# Designing a minibinder against ribonuclease VapC

The surface covered by this 76-residue helical minibinder consisted mostly of loops on its target, the bacterial ribonuclease VapC, and mixed hydrophobic, polar and charged side chains. Nothing here was measured: every structure and outcome was predicted by computation.

Target sequence: MRALLDVNVLIALLDQNHISHDPAWHWMESNIESGWATCPITQNGCVRIMSQPTYPNQHTAGEISQRLRQATHQEFHQFWADEVSILEPAIVNWDLLIGPRQLTDIYLLALAVKNNGRFITFDTRISTQMVHGAASEHLTVI

Starting binder: SEQEEIEKELKEILKELKEVLKEFKKDPSGFNLKELRQELTILQGEFYETVTDNFKELAKEFVETMNKIKELRKKQ

Structure prediction before any mutation:
Amino acid sequence: MRALLDVNVLIALLDQNHISHDPAWHWMESNIESGWATCPITQNGCVRIMSQPTYPNQHTAGEISQRLRQATHQEFHQFWADEVSILEPAIVNWDLLIGPRQLTDIYLLALAVKNNGRFITFDTRISTQMVHGAASEHLTVI
Amino acid sequence: SEQEEIEKELKEILKELKEVLKEFKKDPSGFNLKELRQELTILQGEFYETVTDNFKELAKEFVETMNKIKELRKKQ
Repeated sequence: MRALLDVNVLIALLDQNHISHDPAWHWMESNIESGWATCPITQNGCVRIMSQPTYPNQHTAGEISQRLRQATHQEFHQFWADEVSILEPAIVNWDLLIGPRQLTDIYLLALAVKNNGRFITFDTRISTQMVHGAASEHLTVI
Repeated sequence: SEQEEIEKELKEILKELKEVLKEFKKDPSGFNLKELRQELTILQGEFYETVTDNFKELAKEFVETMNKIKELRKKQ
């Protein structure tokens, strides 16, 4: 199944000094031929975070954008448009939401379900029960 | 204000990181290193998703605390 990478997984792959760089890279090496994906939220989030003046060894937004463009320009990558609305009643299981910080992860899991793919994250607190139609194959925590 | 809310959030994340450092120093061999990495990764993600340019001193303190944990982790 094609893998939508969370914002922080993208950051870990691009930043050699990230505490999870090696596990993210090893996962990618083992899984790249199954395909991977980015979407507007993950691309924009990666560029914004890595270009902050407070980010260690900071680069400009243009520099991060170019690096991400180069990483995504290859046969195993696919761009997924934002075609899911969390406002639709059959998407999110709102009673299980712990806090507002999970909303982006829940959206990305829902986008992966819609595209018959999987969502890859570091966050151990997300559950497939939070998204209607999600099952264990749709979520990988690394 | 919005900046006061951001500052409060950043201080809470930094407090959690400092508690991890304190507990890891107390008994490094008692930690599961994979679980430690996962916790550090989550805290780092939350911090950089929240921080803005106005909080460079908190960001410096966060980096210093992370580096202390990383150094101790290497010794394991």

The binder's second helix made most of the starting interface. Its Arg37 and Thr41 hydrogen-bonded to target Ser20, its Glu46 formed salt bridges with target Arg101 and Arg125, and its Tyr48 lay against target Tyr55 and Pro56. At each step, a script mutated the parent sequence, meaning the best design so far.

## 1. R37Q+T41W+Y48V

The model suggested that R37Q+T41W+Y48V left affinity far lower than before. No reliable placement emerged. The mutations altered two partners of target Ser20 and removed the ring lying against target Tyr55 and Pro56, so the cause could not be isolated.

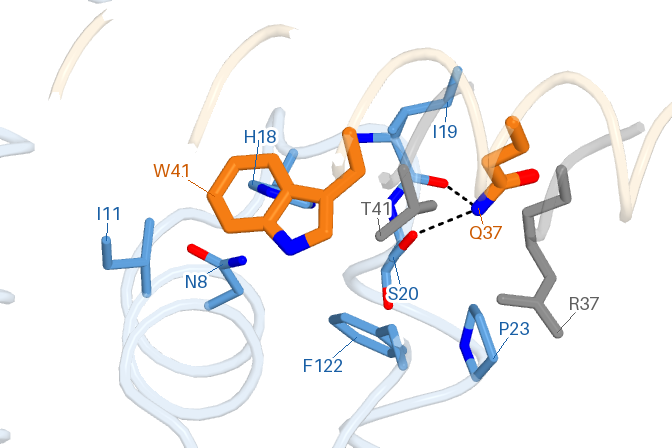
T41W and R37Q near target Ser20 and Phe122, with old side chains gray, new ones orange and target residues blue. Here and below, any dashes link polar atoms that lie close in one sampled model; the text counts only contacts that most of the models share.

## 2. R37F+Q44V+E49D+D53F

Next came R37F+Q44V+E49D+D53F, which badly hurt predicted binding. The model could not settle on a complex. In the parent sequence, Arg37, Gln44 and Glu49 had hydrogen-bonded to target Ser20, His18 and Asn8, respectively, and hydrophobic or shorter replacements may have broken those links.

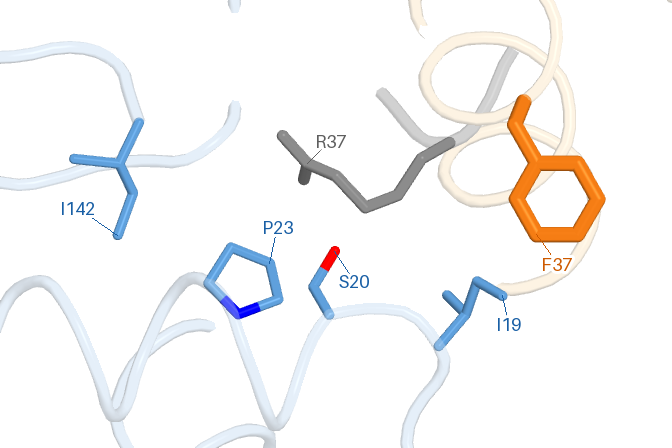
R37F overlaid on the parent's pose beside target Ile19, Ser20 and Pro23.

## 3. I42R+E46Q+V63K

I42R+E46Q+V63K made a looser predicted binder than the parent sequence. Binder position 42 traded packing on target Asp123 for a place beside the like-charged target Arg125, while neutral Gln46 gave up both of Glu46's salt bridges. A more positive binder surface probably suited these target arginines poorly.

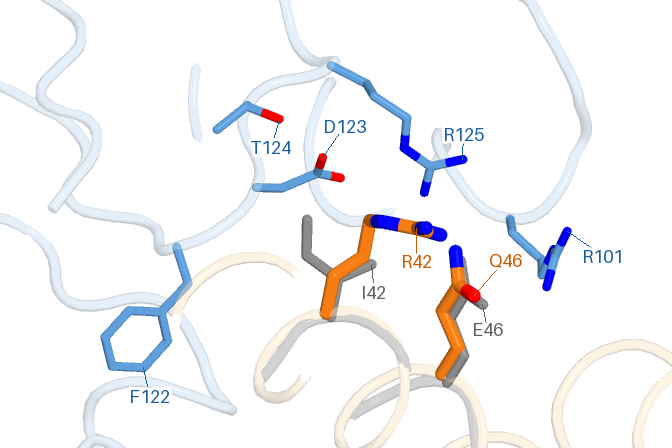
I42R and E46Q near target Arg101, Asp123 and Arg125.

## 4. L40A+T41S+I42V+V63S

The model put affinity higher with L40A+T41S+I42V+V63S, and this became the parent sequence. Binder Ser41 kept threonine's contacts with target Ser20 and Phe122, while binder Val42 touched target Phe122 as well as Asp123. Binder positions 40 and 63 stayed marginal.

Elsewhere, binder Gln38 gained a hydrogen bond to the backbone of target Ile142, although binder Gln44 and Glu49 lost their hydrogen bonds. Smaller side chains may have let the helix settle more snugly, but no single mutation could be credited.

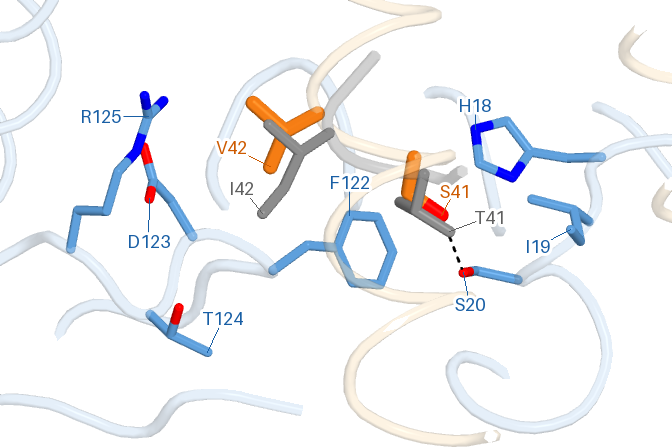
T41S and I42V near target Ser20, Phe122 and Asp123.

## 5. R37E+E46D+T52I

R37E+E46D+T52I did great harm to predicted binding, and no dependable structure resulted. Plausible causes were reversing the charge of binder Arg37, which had rested on target Ile19, Ser20 and Pro23, and shortening the binder's salt-bridging Glu46. Binder Thr52 had only grazed the target.

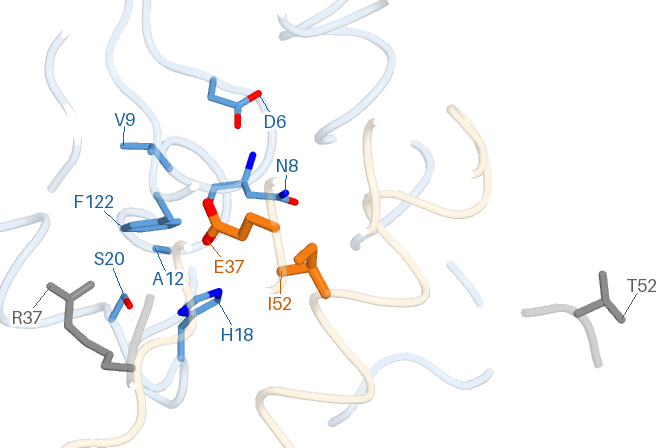
R37E and T52I overlaid on the parent's pose, with target Asn8, His18 and Ser20.

## 6. Q38R+S41T+K70M+R73M

Q38R+S41T+K70M+R73M was expected to bind more loosely than the parent sequence. Binder Arg38 and Thr41 retained the hydrogen bonds to target Ile142 and Ser20, and both methionines lay against target Ile19. However, binder position 38 stopped packing against target Ile142, and binder Met70 could not reproduce lysine's hydrogen bond to the backbone of target Asn17. Either loss may have mattered.

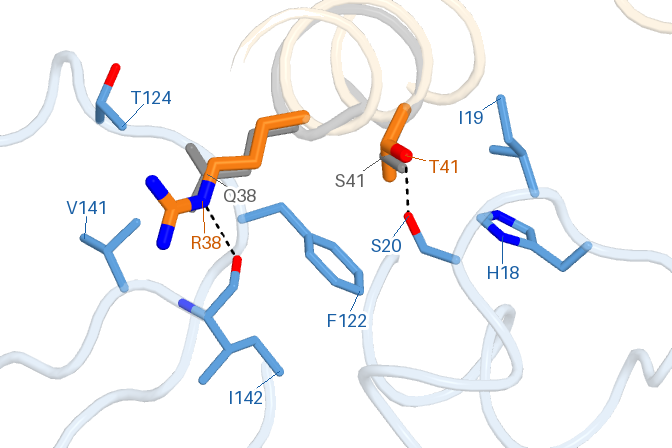
S41T and Q38R near target Ser20, Phe122 and Ile142.

## 7. Q38G+T52V+R73G

The model suggested much lower affinity for Q38G+T52V+R73G, and could not place it with confidence. The glycines removed binder side chains that had met target Ile142 and Ile19. Glycine also tends to destabilize helices, which may have added to the cost.

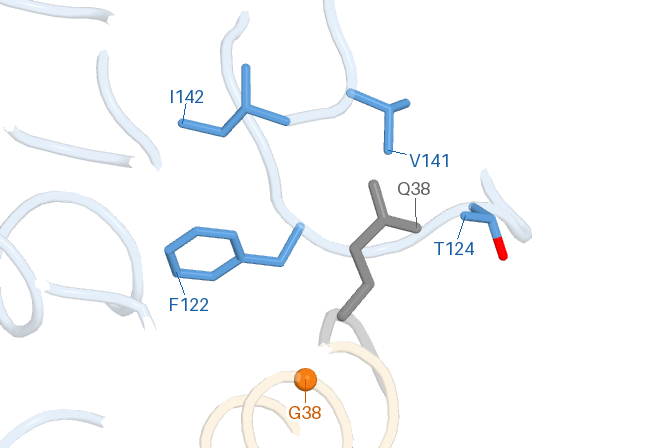
Q38G overlaid on the parent's pose near target Val141 and Ile142.

## 8. K34E+Q44M+M66Q

As for K34E+Q44M+M66Q, it hurt predicted binding. Binder Met44 engaged target His18 and Tyr55 more fully than glutamine had, but binder positions 66 and 70 both lost their packing against target Ile19. Binder position 34 made no lasting contact either way. Uncovering the hydrophobic isoleucine may have outweighed the gain.

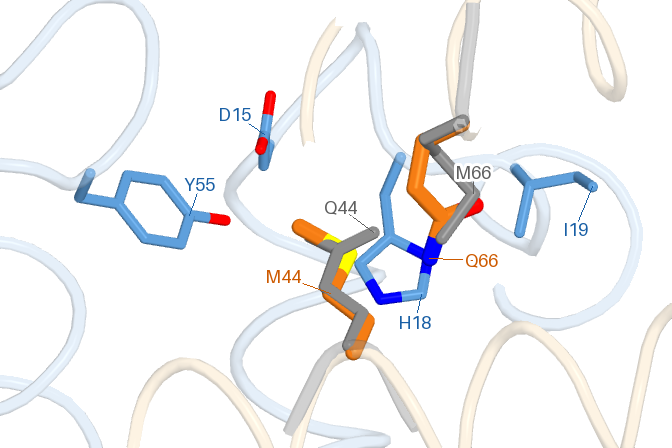
Q44M and M66Q near target His18, Ile19 and Tyr55.

## 9. Q38R+K68G+R73M

Q38R+K68G+R73M gave a tighter predicted binder and became the parent sequence. Binder Arg38 packed against target Val141 and Ile142 and hydrogen-bonded to both backbones, where glutamine had reached only the latter. Binder Met73 kept arginine's contact with target Ile19, binder Ala40 now joined it, and binder position 68 stayed off the interface.

Arginine's reach and multiple donors plausibly helped. Yet step 6 had also included Q38R+R73M, so the accompanying mutations evidently mattered.

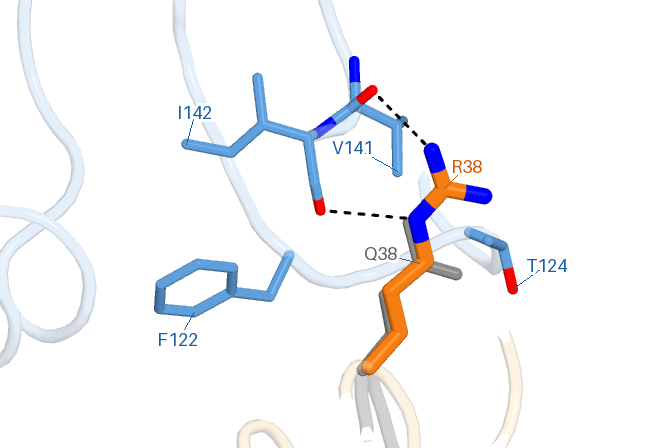
Q38R near target Phe122, Val141 and Ile142.

## 10. E35L+S41D+E46N+K56H

Modelled affinity fell steeply with E35L+S41D+E46N+K56H, leaving the bound arrangement uncertain. Binder Asp41 would have put a charge beside target Phe122, and binder Asn46 could not keep the salt bridge to target Arg125. These seemed likelier causes than the two peripheral mutations.

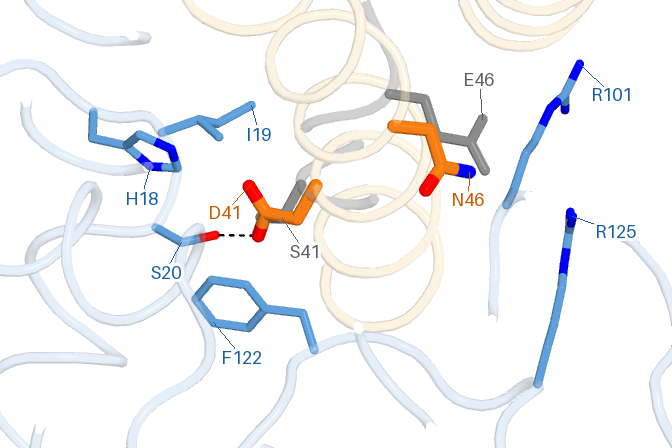
S41D and E46N near target Ser20, Phe122 and Arg125.

## 11. R37E+R38Y+K56T+S63Y

Then came R37E+R38Y+K56T+S63Y, which severely hurt predicted binding and yielded no trustworthy complex. It replaced the binder arginines that had held target Ser20, Val141 and Ile142, probably loosening neighboring anchors together. Binder Lys56 and Ser63 had only brushed the target.

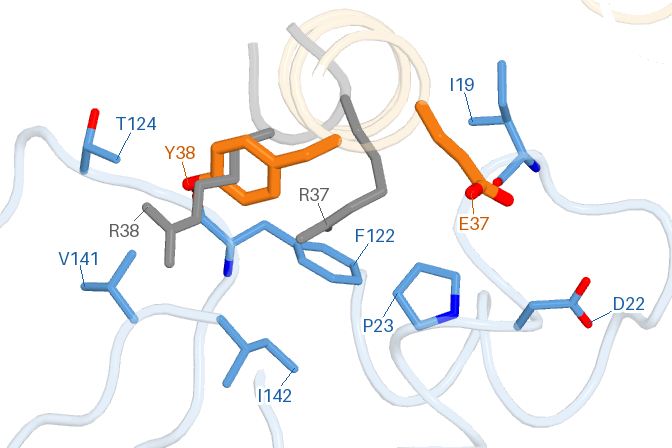
R38Y and R37E near target Pro23, Val141 and Ile142.

## 12. R37H+R38Q+E49D+I69R

R37H+R38Q+E49D+I69R was predicted to bind far more loosely than the parent sequence. Its placement was too uncertain to read contacts from. Binder Glu49 and Ile69 had made little contact, so suspicion again fell on the loss of the two arginines.

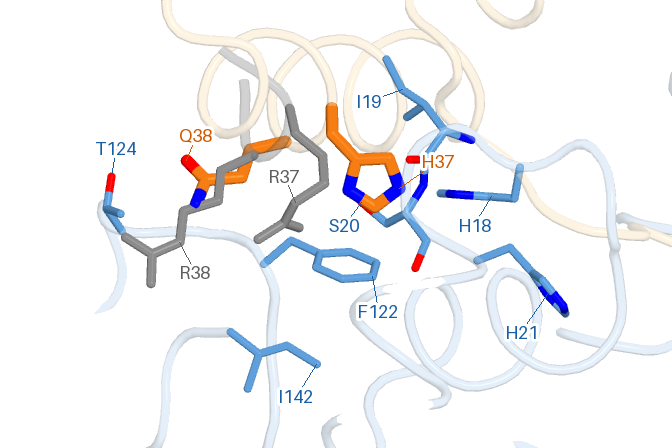
R37H and R38Q overlaid on the parent's pose near target Ser20 and Ile142.

## 13. A40M+V42W+D53W+K70Q

The model suggested that A40M+V42W+D53W+K70Q left affinity much lower. Binder Met40 and Gln70 preserved the earlier contacts, but binder Trp53 lost aspartate's contact with target Pro53. Binder Trp42 left target Phe122, hydrogen-bonded to target Asp123 and lay against target Arg125, whose salt bridge switched from binder Glu46 to Glu39. Binder Met66 also lost its packing on target Ile19. The added bulk may have disturbed the fit.

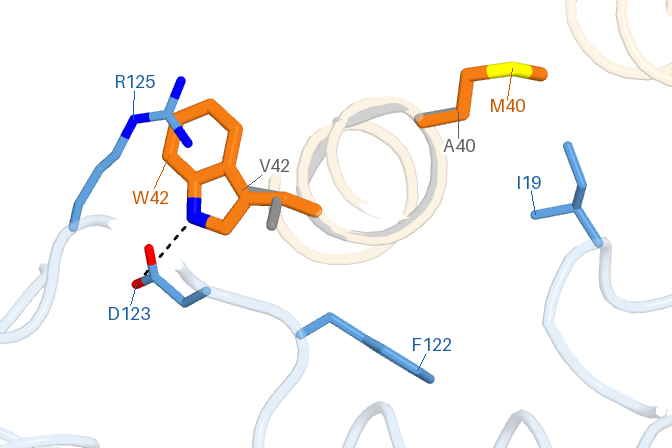
V42W and A40M near target Ile19, Asp123 and Arg125.

## 14. R37N+G45Q+Y48W+M73F

R37N+G45Q+Y48W+M73F hurt predicted binding greatly. Binder Gln45 added hydrogen bonds to target Asn8, and binder Trp48 spread farther than tyrosine, reaching target Ile49 and Thr54. However, binder Asn37 no longer held target Ser20 or Pro23, binder Phe73 left target Ile19, and binder Thr50 lost its hydrogen bond to target Arg101. The new contacts apparently did not compensate.

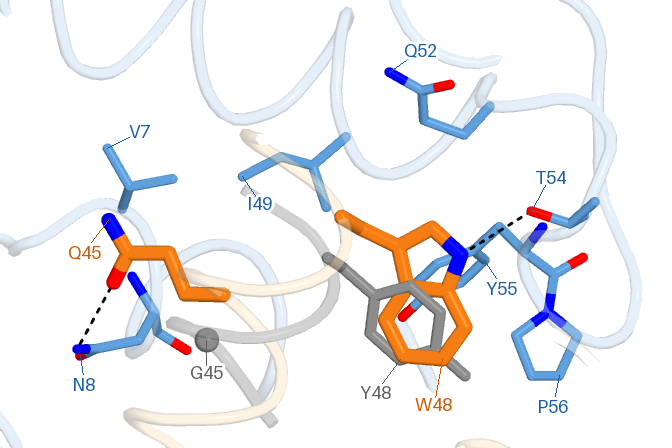
Y48W and G45Q near target Asn8, Thr54 and Tyr55.

## 15. E9V+R37H+V42I+E49D

E9V+R37H+V42I+E49D made a looser binder in the model. Binder His37 still hydrogen-bonded to target Ser20 but left target Ile19, binder Ile42 kept valine's partners, and binder Asp49 gained a salt bridge to target Arg48. The decline may have reflected the lost salt bridge from binder Glu9 to target Arg101, or the lost hydrogen bond from binder Arg38 to target Val141.

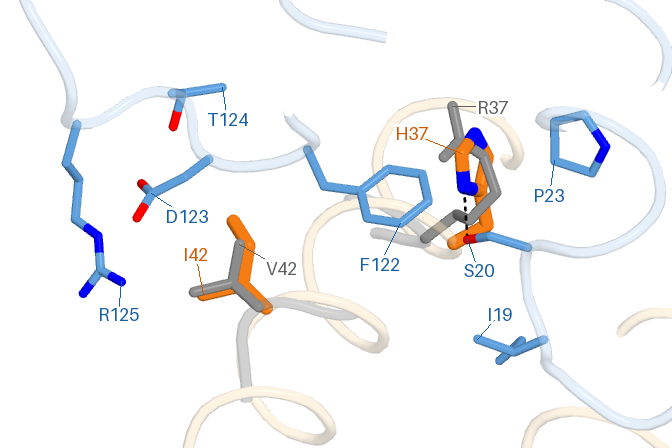
R37H and V42I near target Ser20, Pro23 and Phe122.

## 16. E9Q+R37W+E46D+T50Q

Computed affinity was far lower with E9Q+R37W+E46D+T50Q. Binder Asp46 paired with target Arg101 and Arg125, but the two glutamines gave up the salt bridge and hydrogen bond their predecessors had made to target Arg101. Binder Trp37 exchanged target Ile19 for Phe122 and Ile142, and binder Arg38 again lost its bond to target Val141. These losses probably added up.

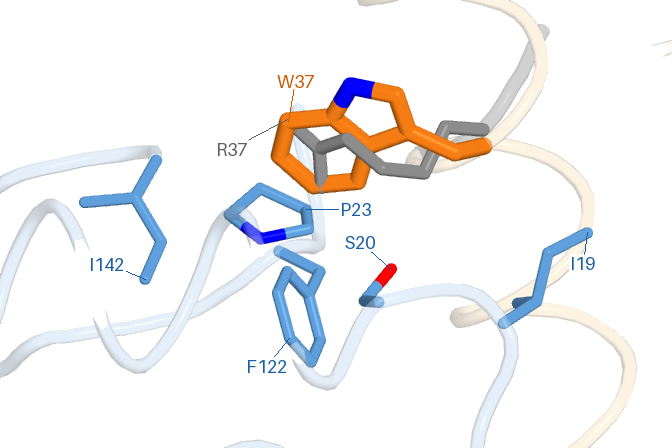
R37W near target Ser20, Phe122 and Ile142.

## What the predictions favored

The best design came from step 9 and carried Q38R+L40A+T41S+I42V+V63S+K68G+R73M. Its interface was modelled confidently, and its predicted binding was better than the starting binder's.

Final binder: SEQEEIEKELKEILKELKEVLKEFKKDPSGFNLKELRREASVLQGEFYETVTDNFKELAKEFSETMNGIKELMKKQ

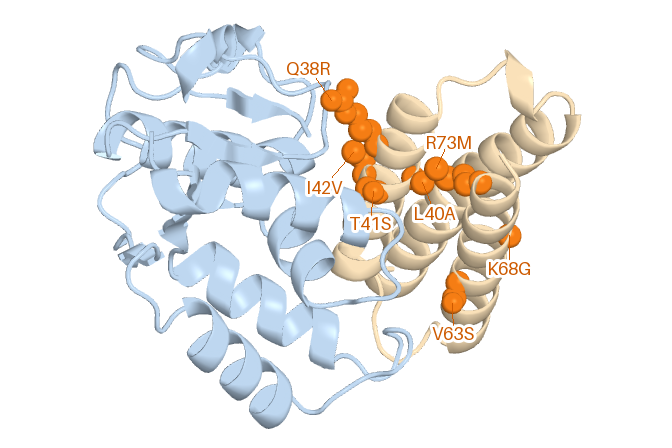
The whole final complex, with the target pale blue, the binder pale orange and side chains that differ from the start as orange spheres.

Because mutations always came in groups, preferences at single positions remained inferences. On the binder's second helix, the predictions favored arginine at 37, against target Ile19, Ser20 and Pro23, and at 38, donating hydrogen bonds to the backbone of target Val141 and Ile142. Every step that replaced binder Arg37 fared worse. Small residues suited the binder positions just beyond: Ala40, a hydroxyl-bearing Ser41 for target Ser20, and a compact hydrophobic Val42 for target Phe122.

Target Arg101 and Arg125 were best matched by the binder's acidic Glu9 and Glu46, supported by its Thr50, and target Tyr55 and Pro56 by its aromatic Tyr48. On the binder's third helix, Met66, Lys70 and Met73 covered target Ile19, with the lysine also bonding to the backbone of target Asn17.

The predictions argued against bulk or positive charge at binder position 42, an acid at 41, a shortened or neutral side chain at 46, and trading away the cover on target Ile19 for contacts elsewhere.